Researcher: The target is a DUF2808 domain-containing protein from Cyanophyceae.

Target sequence: MRFLPLLTLTLGVSSLSGLALTPSALSQQLPYPENSTFFTGEPPSLVSADTPDSSVGWPEPHYYFTLNLPASSKESLAKITIAPEMSGDPISFNLSKTQAFQGTSKSKGEDLTLQSVTQDKDTQLINVVFASPVPPGTTFTVVLQPFNNPWESGTYLFTVQAFPAAENPIGIDLGVGRFTFYRRF

Starting nanobody sequence: QVQLVESGGGLVQAGGSLRLSCAASERIDSFRVMGWFRQAPGKEREFVAAIDISDGATDYADSVKGRFTISRDNNKNTISLQMNSLKPEDTAVYYCAALLRKYDSSLRGHRWHWGQGTQVTVSS

The two are predicted to dock like this:
Amino acid sequence: MRFLPLLTLTLGVSSLSGLALTPSALSQQLPYPENSTFFTGEPPSLVSADTPDSSVGWPEPHYYFTLNLPASSKESLAKITIAPEMSGDPISFNLSKTQAFQGTSKSKGEDLTLQSVTQDKDTQLINVVFASPVPPGTTFTVVLQPFNNPWESGTYLFTVQAFPAAENPIGIDLGVGRFTFYRRF
Amino acid sequence: QVQLVESGGGLVQAGGSLRLSCAASERIDSFRVMGWFRQAPGKEREFVAAIDISDGATDYADSVKGRFTISRDNNKNTISLQMNSLKPEDTAVYYCAALLRKYDSSLRGHRWHWGQGTQVTVSS
Repeated sequence: MRFLPLLTLTLGVSSLSGLALTPSALSQQLPYPENSTFFTGEPPSLVSADTPDSSVGWPEPHYYFTLNLPASSKESLAKITIAPEMSGDPISFNLSKTQAFQGTSKSKGEDLTLQSVTQDKDTQLINVVFASPVPPGTTFTVVLQPFNNPWESGTYLFTVQAFPAAENPIGIDLGVGRFTFYRRF
Repeated sequence: QVQLVESGGGLVQAGGSLRLSCAASERIDSFRVMGWFRQAPGKEREFVAAIDISDGATDYADSVKGRFTISRDNNKNTISLQMNSLKPEDTAVYYCAALLRKYDSSLRGHRWHWGQGTQVTVSS
């Protein structure tokens, strides 16, 4: 545990008593590797996260995550991650049903081929890797399909990150997708 | 094993009506919810209507509200879907689904069962 440092102690003191205090430099951020790649230009954004299937326990729902990679981005997008918050009733995903396409659920364009969809069993983080990087100027949607909605009503949060197409990509946090489930029956 | 068998599908002109039925192999009070889903070619399966078995509360997709009515038959193991004012966009395979009341520890929840589906085709 660390104290924040403004322990400069009060300067009035008398003072010559030192307090053992931690430096005010909260941990310095470690430098990224020399060949790290970030999104530059205008970053990608999470446009929406929603589902038409908002009832608790609902079978085979579809969770739509729509992203935009602006035309002014300097990088293509290789991967997104979707991390469910570990709270309430867990949600199990049928990863083999994961889809991606250009456009939105209401204006679907061409399918985007996925190279892999995996889930870390400890963190529950879902990695969605595109077979070809998504180019700048693209709005696209990733669809996750749970086996069923959670059994506890409430709001479930999903943190979304995006990664550029590069050997050493550094992800950017796009914020949180928010799904509210309520009892209809 | 729970089995659900749909009947009543067929071909009908736009503006017409059909009544679907779903017979369950178990007593209907084994279920919490029964309902109907549909899938048109090239589309994802979507919710149509459901009924809570214990209290009779119903719910409908917006696209069918006012046109479709779900009901359970007293003294039978069936539910029905009355479909009126049918439109070409109602063309789909209609699936009966039922949520078991019994807890399933392998799912940490309750299991849905599905019928085989019945085709509904609405010609313009």

Modeller: All structures and binding effects here are computed, not measured in a laboratory.

Researcher: Before I order H110Y with W112I in the binder's CDR3, numbering sequentially along each chain, is the pair predicted to hurt binding?

Modeller: Yes, predicted binding suffers. Neither design settles into a reliable pose, so contacts cannot explain why. The starting sequence remains the template on which we build.

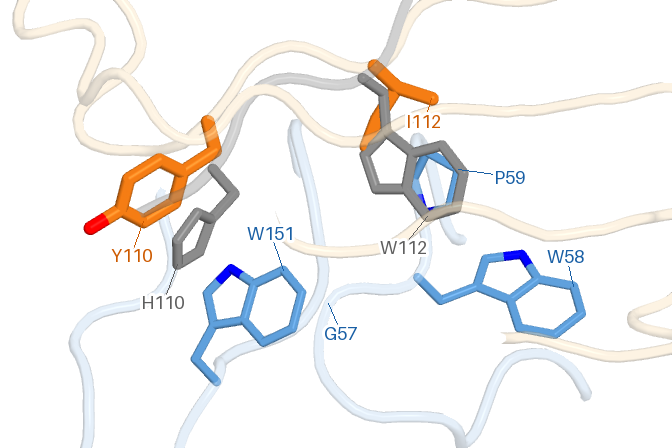
H110Y and W112I near target G57, W58, P59 and W151, with old side chains gray, new ones orange and target residues blue. Throughout, dashed lines are the polar contacts of just the one model drawn; the discussion ignores those that don't recur across predictions.

Researcher: Does the D52S variant, in CDR2, lose or gain affinity?

Modeller: It gains predicted affinity and becomes the template. A credible pose appears, with binder S52 against target F185. A small neutral side chain probably suits that aromatic ring better than a charged aspartate.

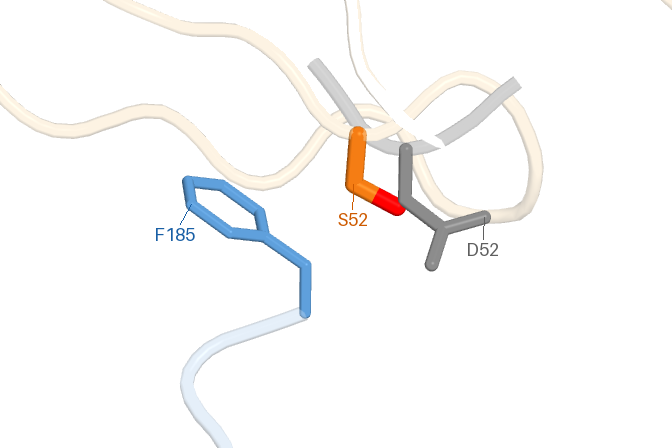
D52S with target F185.

Researcher: How would you classify I51T with S52T, both in CDR2?

Modeller: Detrimental in the prediction, so the template stays. Binder position 51 makes no lasting contact either way, but T52 lacks the serine's contact with target F185, and binder A50 leaves target W58. Threonine's branch may fit poorly, though either replacement could be responsible.

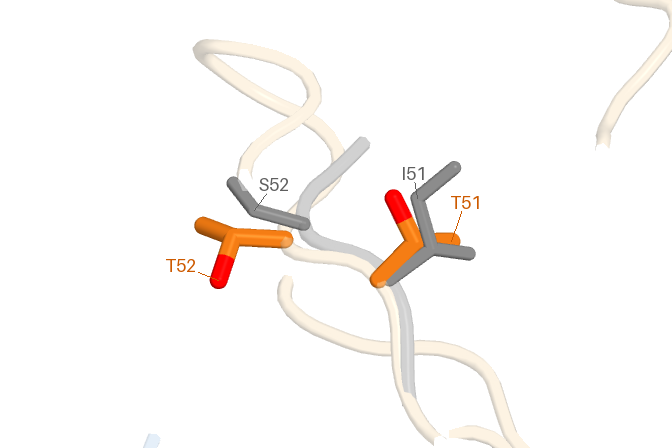
I51T and S52T, with the old binder overlaid on the new pose and no target residue near enough to draw.

Researcher: If the binder carried H110R, would binding get stronger?

Modeller: No, it is expected to weaken, and we keep histidine. Both side chains rest against target W151, and binder R32 even gains a hydrogen bond to the backbone of target F185. The contacts leave this loss unexplained.

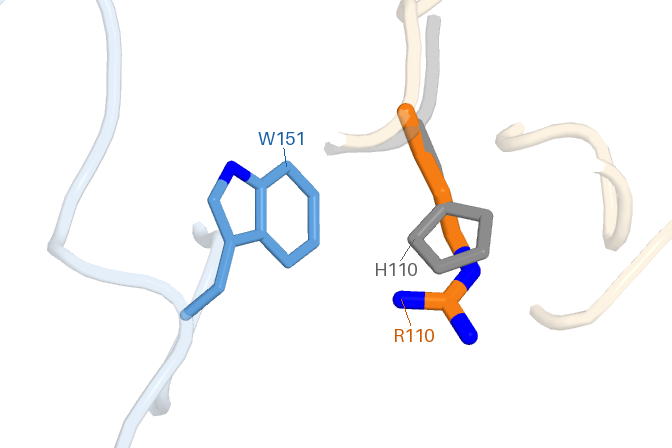
H110R with target W151.

Researcher: In which direction do H110L and W112L together push binding?

Modeller: Steeply downward in the prediction, so both are dropped. In the template, binder H110 touches target W151, while binder W112 lies against target W58 and P59 and hydrogen-bonds to the G57 backbone. The variant has no dependable pose. Leucine offers neither a flat ring nor a side-chain hydrogen bond, which may matter at either position.

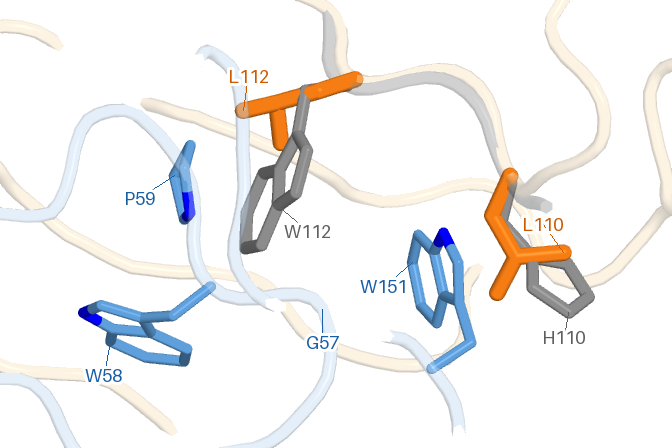
H110L and W112L, overlaid on the earlier design's pose, with target G57, W58, P59 and W151.

Researcher: How does S52W affect recognition of the target?

Modeller: Predicted recognition improves greatly, giving a new template. Serine touched only target F185, whereas tryptophan also reaches V56, W151, R183 and R184. Its broad ring plausibly suits both the hydrophobic groups and the long arginine side chains.

The pose shifts too. Binder R32 meets target W151, binder F47 meets target F185, and binder D55 forms a salt bridge with target R183. Binder A50 and H110 lose their contacts with target W58 and W151, respectively.

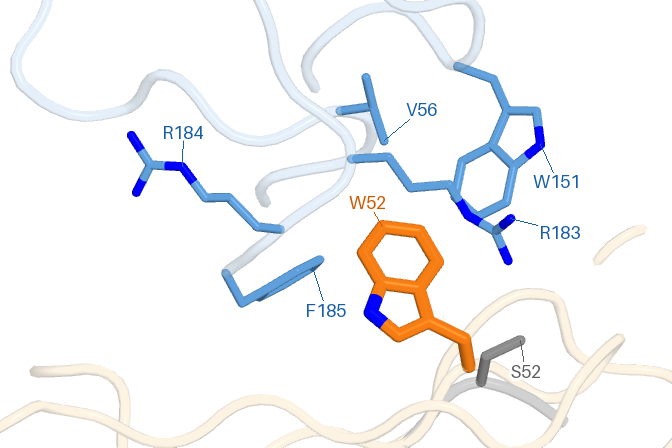
S52W, with the old binder overlaid on the new pose, beside target V56, W151, R183, R184 and F185.

Researcher: Would R32L, in CDR1, hurt binding?

Modeller: No, it is predicted to help, and we carry it forward. Leucine keeps the contact with target W151, probably providing a compact nonpolar partner without a charge to accommodate. Binder H110 returns to W151 as well. Binder R108 trades its backbone hydrogen bond with target S92 for packing against P90 and a hydrogen bond to Q124.

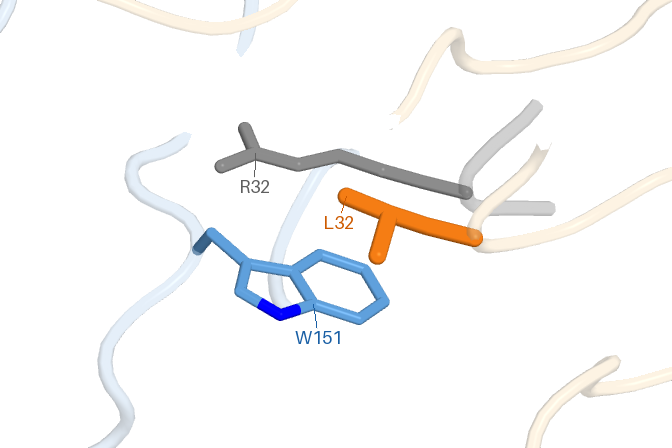
R32L with target W151.

Researcher: Does L32Y lose or gain affinity against that template?

Modeller: It loses a great deal of predicted affinity, so leucine stays. Tyrosine still touches target W151, but binder V33 and H110 no longer do, and binder D59 separates from target R184. The rigid ring may crowd out its neighbours.

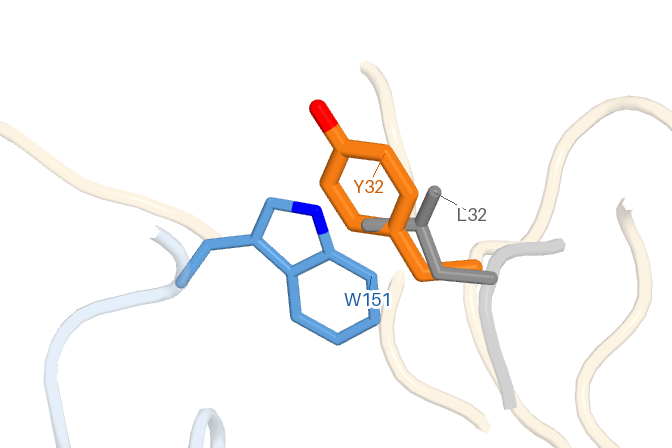
L32Y with target W151.

Researcher: Is R108K, in CDR3, enhancing, neutral or detrimental?

Modeller: Neutral, as modelled, and the template keeps arginine. Lysine preserves the positive charge and the packing against target P90. The hydrogen bond to target Q124 disappears, which suggests it contributes little.

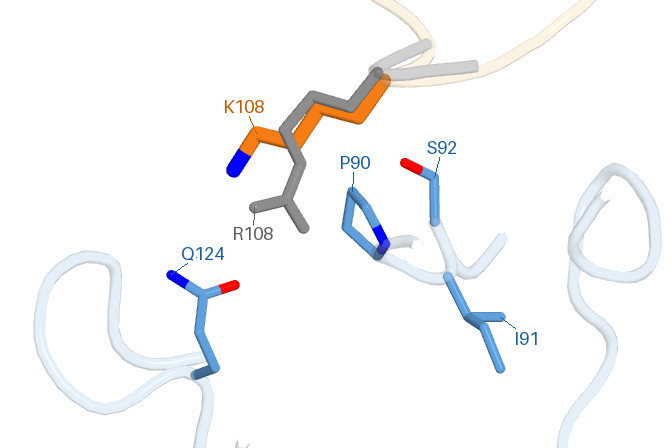
R108K with target P90, I91, S92 and Q124.

Researcher: Would G109Q with H110R strengthen binding?

Modeller: Yes, predicted binding gets stronger, and both enter the template. Binder G109 had no stable contact, while glutamine hydrogen-bonds to the backbone of target P90. Binder position 110 exchanges packing on target W151 and a backbone hydrogen bond with N148 for a salt bridge to D89. Binder R108 lets go of target P90 and Q124.

The new polar pairings may outweigh those losses, but neither replacement can take the credit alone. H110R by itself was unfavorable on an earlier template, where it made no such salt bridge.

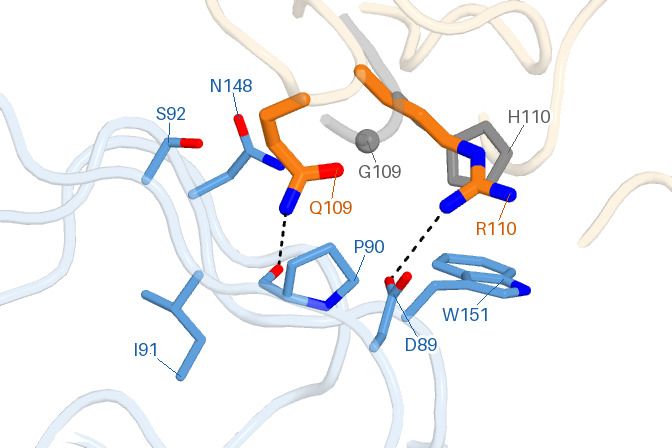
G109Q and H110R with target D89, P90, I91, S92, N148 and W151.

Researcher: Which way do L99I and L107I, both in CDR3, push binding?

Modeller: Sharply downward in the prediction, so neither is kept. Binder position 99 still touches target W151, and 107 retains its packing on target F147 and its backbone hydrogen bond with S92. Binder Q109 even adds contact with target I91 and hydrogen bonds to the S92 and N148 backbones. The contacts don't account for the drop, though isoleucine branches closer to the backbone and might strain the loop.

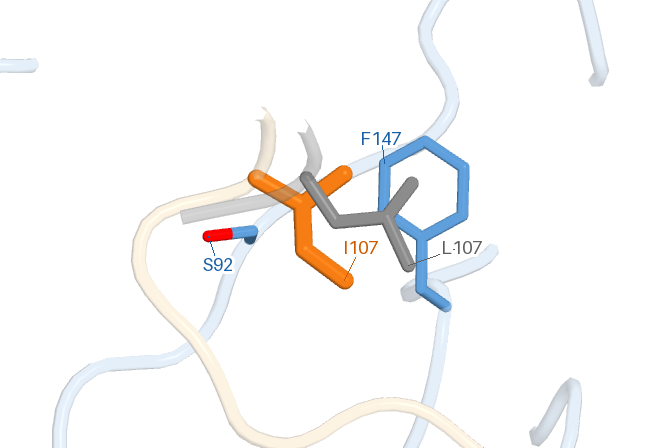
L107I, one of the paired replacements, with target S92 and F147.

Researcher: What does W52R do to recognition?

Modeller: Predicted recognition suffers badly, and tryptophan stays. Arginine touches target F185 and hydrogen-bonds to its backbone, but gives up the packing on V56, W151, R183 and R184. It also brings a positive charge close to target R183, which probably repels it. Binder D59 loses both its packing and its hydrogen bond with F185.

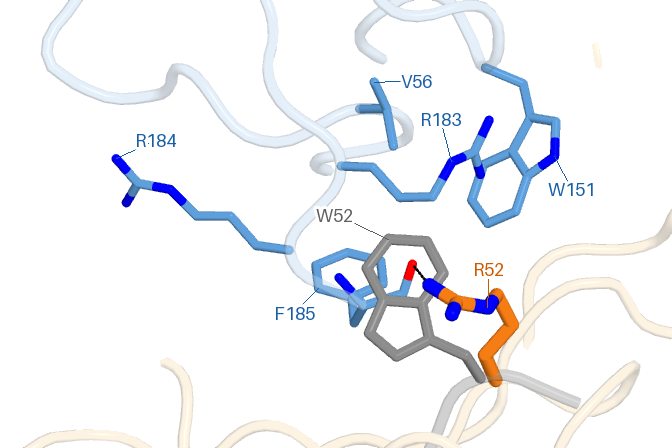
W52R with target V56, W151, R183, R184 and F185.

Researcher: Does L107I on its own hurt binding?

Modeller: No, it is essentially neutral in the prediction, and the template is unchanged. Either side chain sits against target F147, and the backbone hydrogen bond with target S92 persists. This points to L99I, alone or in combination, as the source of the pair's large loss.

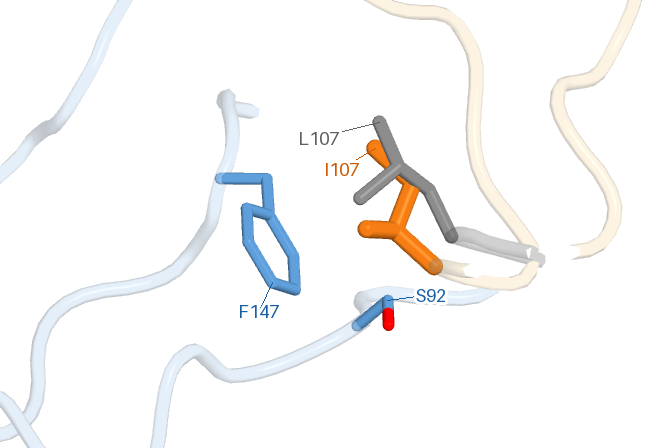
L107I with target S92 and F147.

Researcher: Does V33F, in CDR1, lose or gain affinity?

Modeller: It loses predicted affinity, so valine stays. Both touch target W151 and F185, but with phenylalanine, binder A50 loses target F185, and binder W52 and D59 lose target R184. A bulky ring here may wedge CDR2 away.

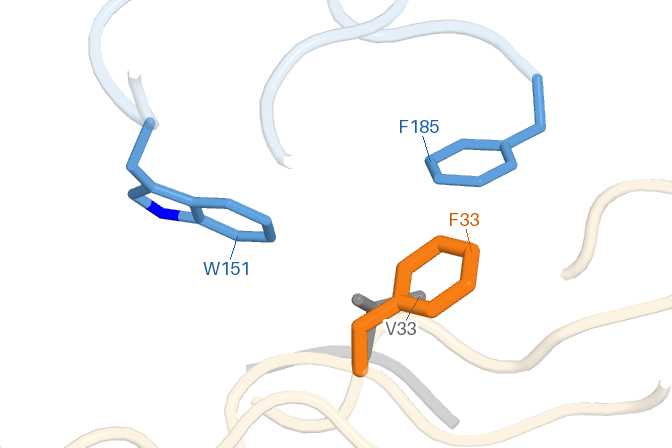
V33F with target W151 and F185.

Researcher: And how would you classify V33M?

Modeller: Neutral by prediction, so it isn't adopted. Methionine keeps the contacts with target W151 and F185, although binder F37 loses target W58 and binder A50 loses F185. The contacts with target R184 survive, perhaps because a flexible chain can adjust where a ring cannot.

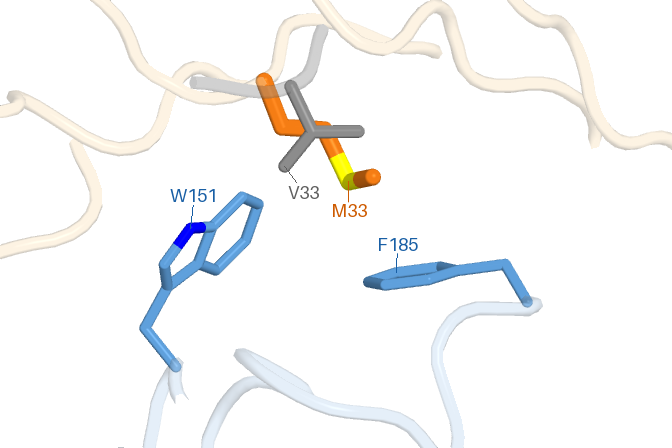
V33M with target W151 and F185.

Researcher: Which design is best overall?

Modeller: The one carrying R32L, D52W, G109Q and H110R. It is predicted to bind far better than the start, with a confidently modelled interface.

Final sequence: QVQLVESGGGLVQAGGSLRLSCAASERIDSFLVMGWFRQAPGKEREFVAAIWISDGATDYADSVKGRFTISRDNNKNTISLQMNSLKPEDTAVYYCAALLRKYDSSLRQRRWHWGQGTQVTVSS

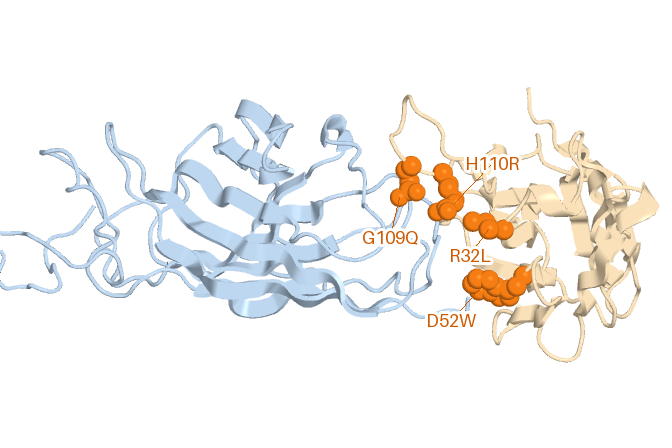
The whole final complex, with the target pale blue, the binder pale orange and side chains that differ from the start as orange spheres.

Researcher: What does this target want from a binder?

Modeller: The predictions favor nonpolar packing around target W151 and F185. That means tryptophan at binder position 52, leucine at 32 and 99, and valine or methionine at 33, with binder A50 and D59 also meeting F185. Binder F37, F47, W112 and W114 cover the target's G57 to P59 loop, and binder R45 pairs with target E60. Of these last positions only 112 was varied, and never alone.

Along target D89 to S92, the predictions favor polar partners: binder Q109 and R110 together, Y103 bonding to D89, and the backbone of 107 and 108 bonding to S92. Position 107 accepts leucine or isoleucine against target F147, and 108 accepted lysine on an earlier template.

They disfavor charged residues at binder position 52, aromatic rings at 32 or 33, replacing 110 and 112 together with the hydrophobic pairs tried, and probably isoleucine at 99.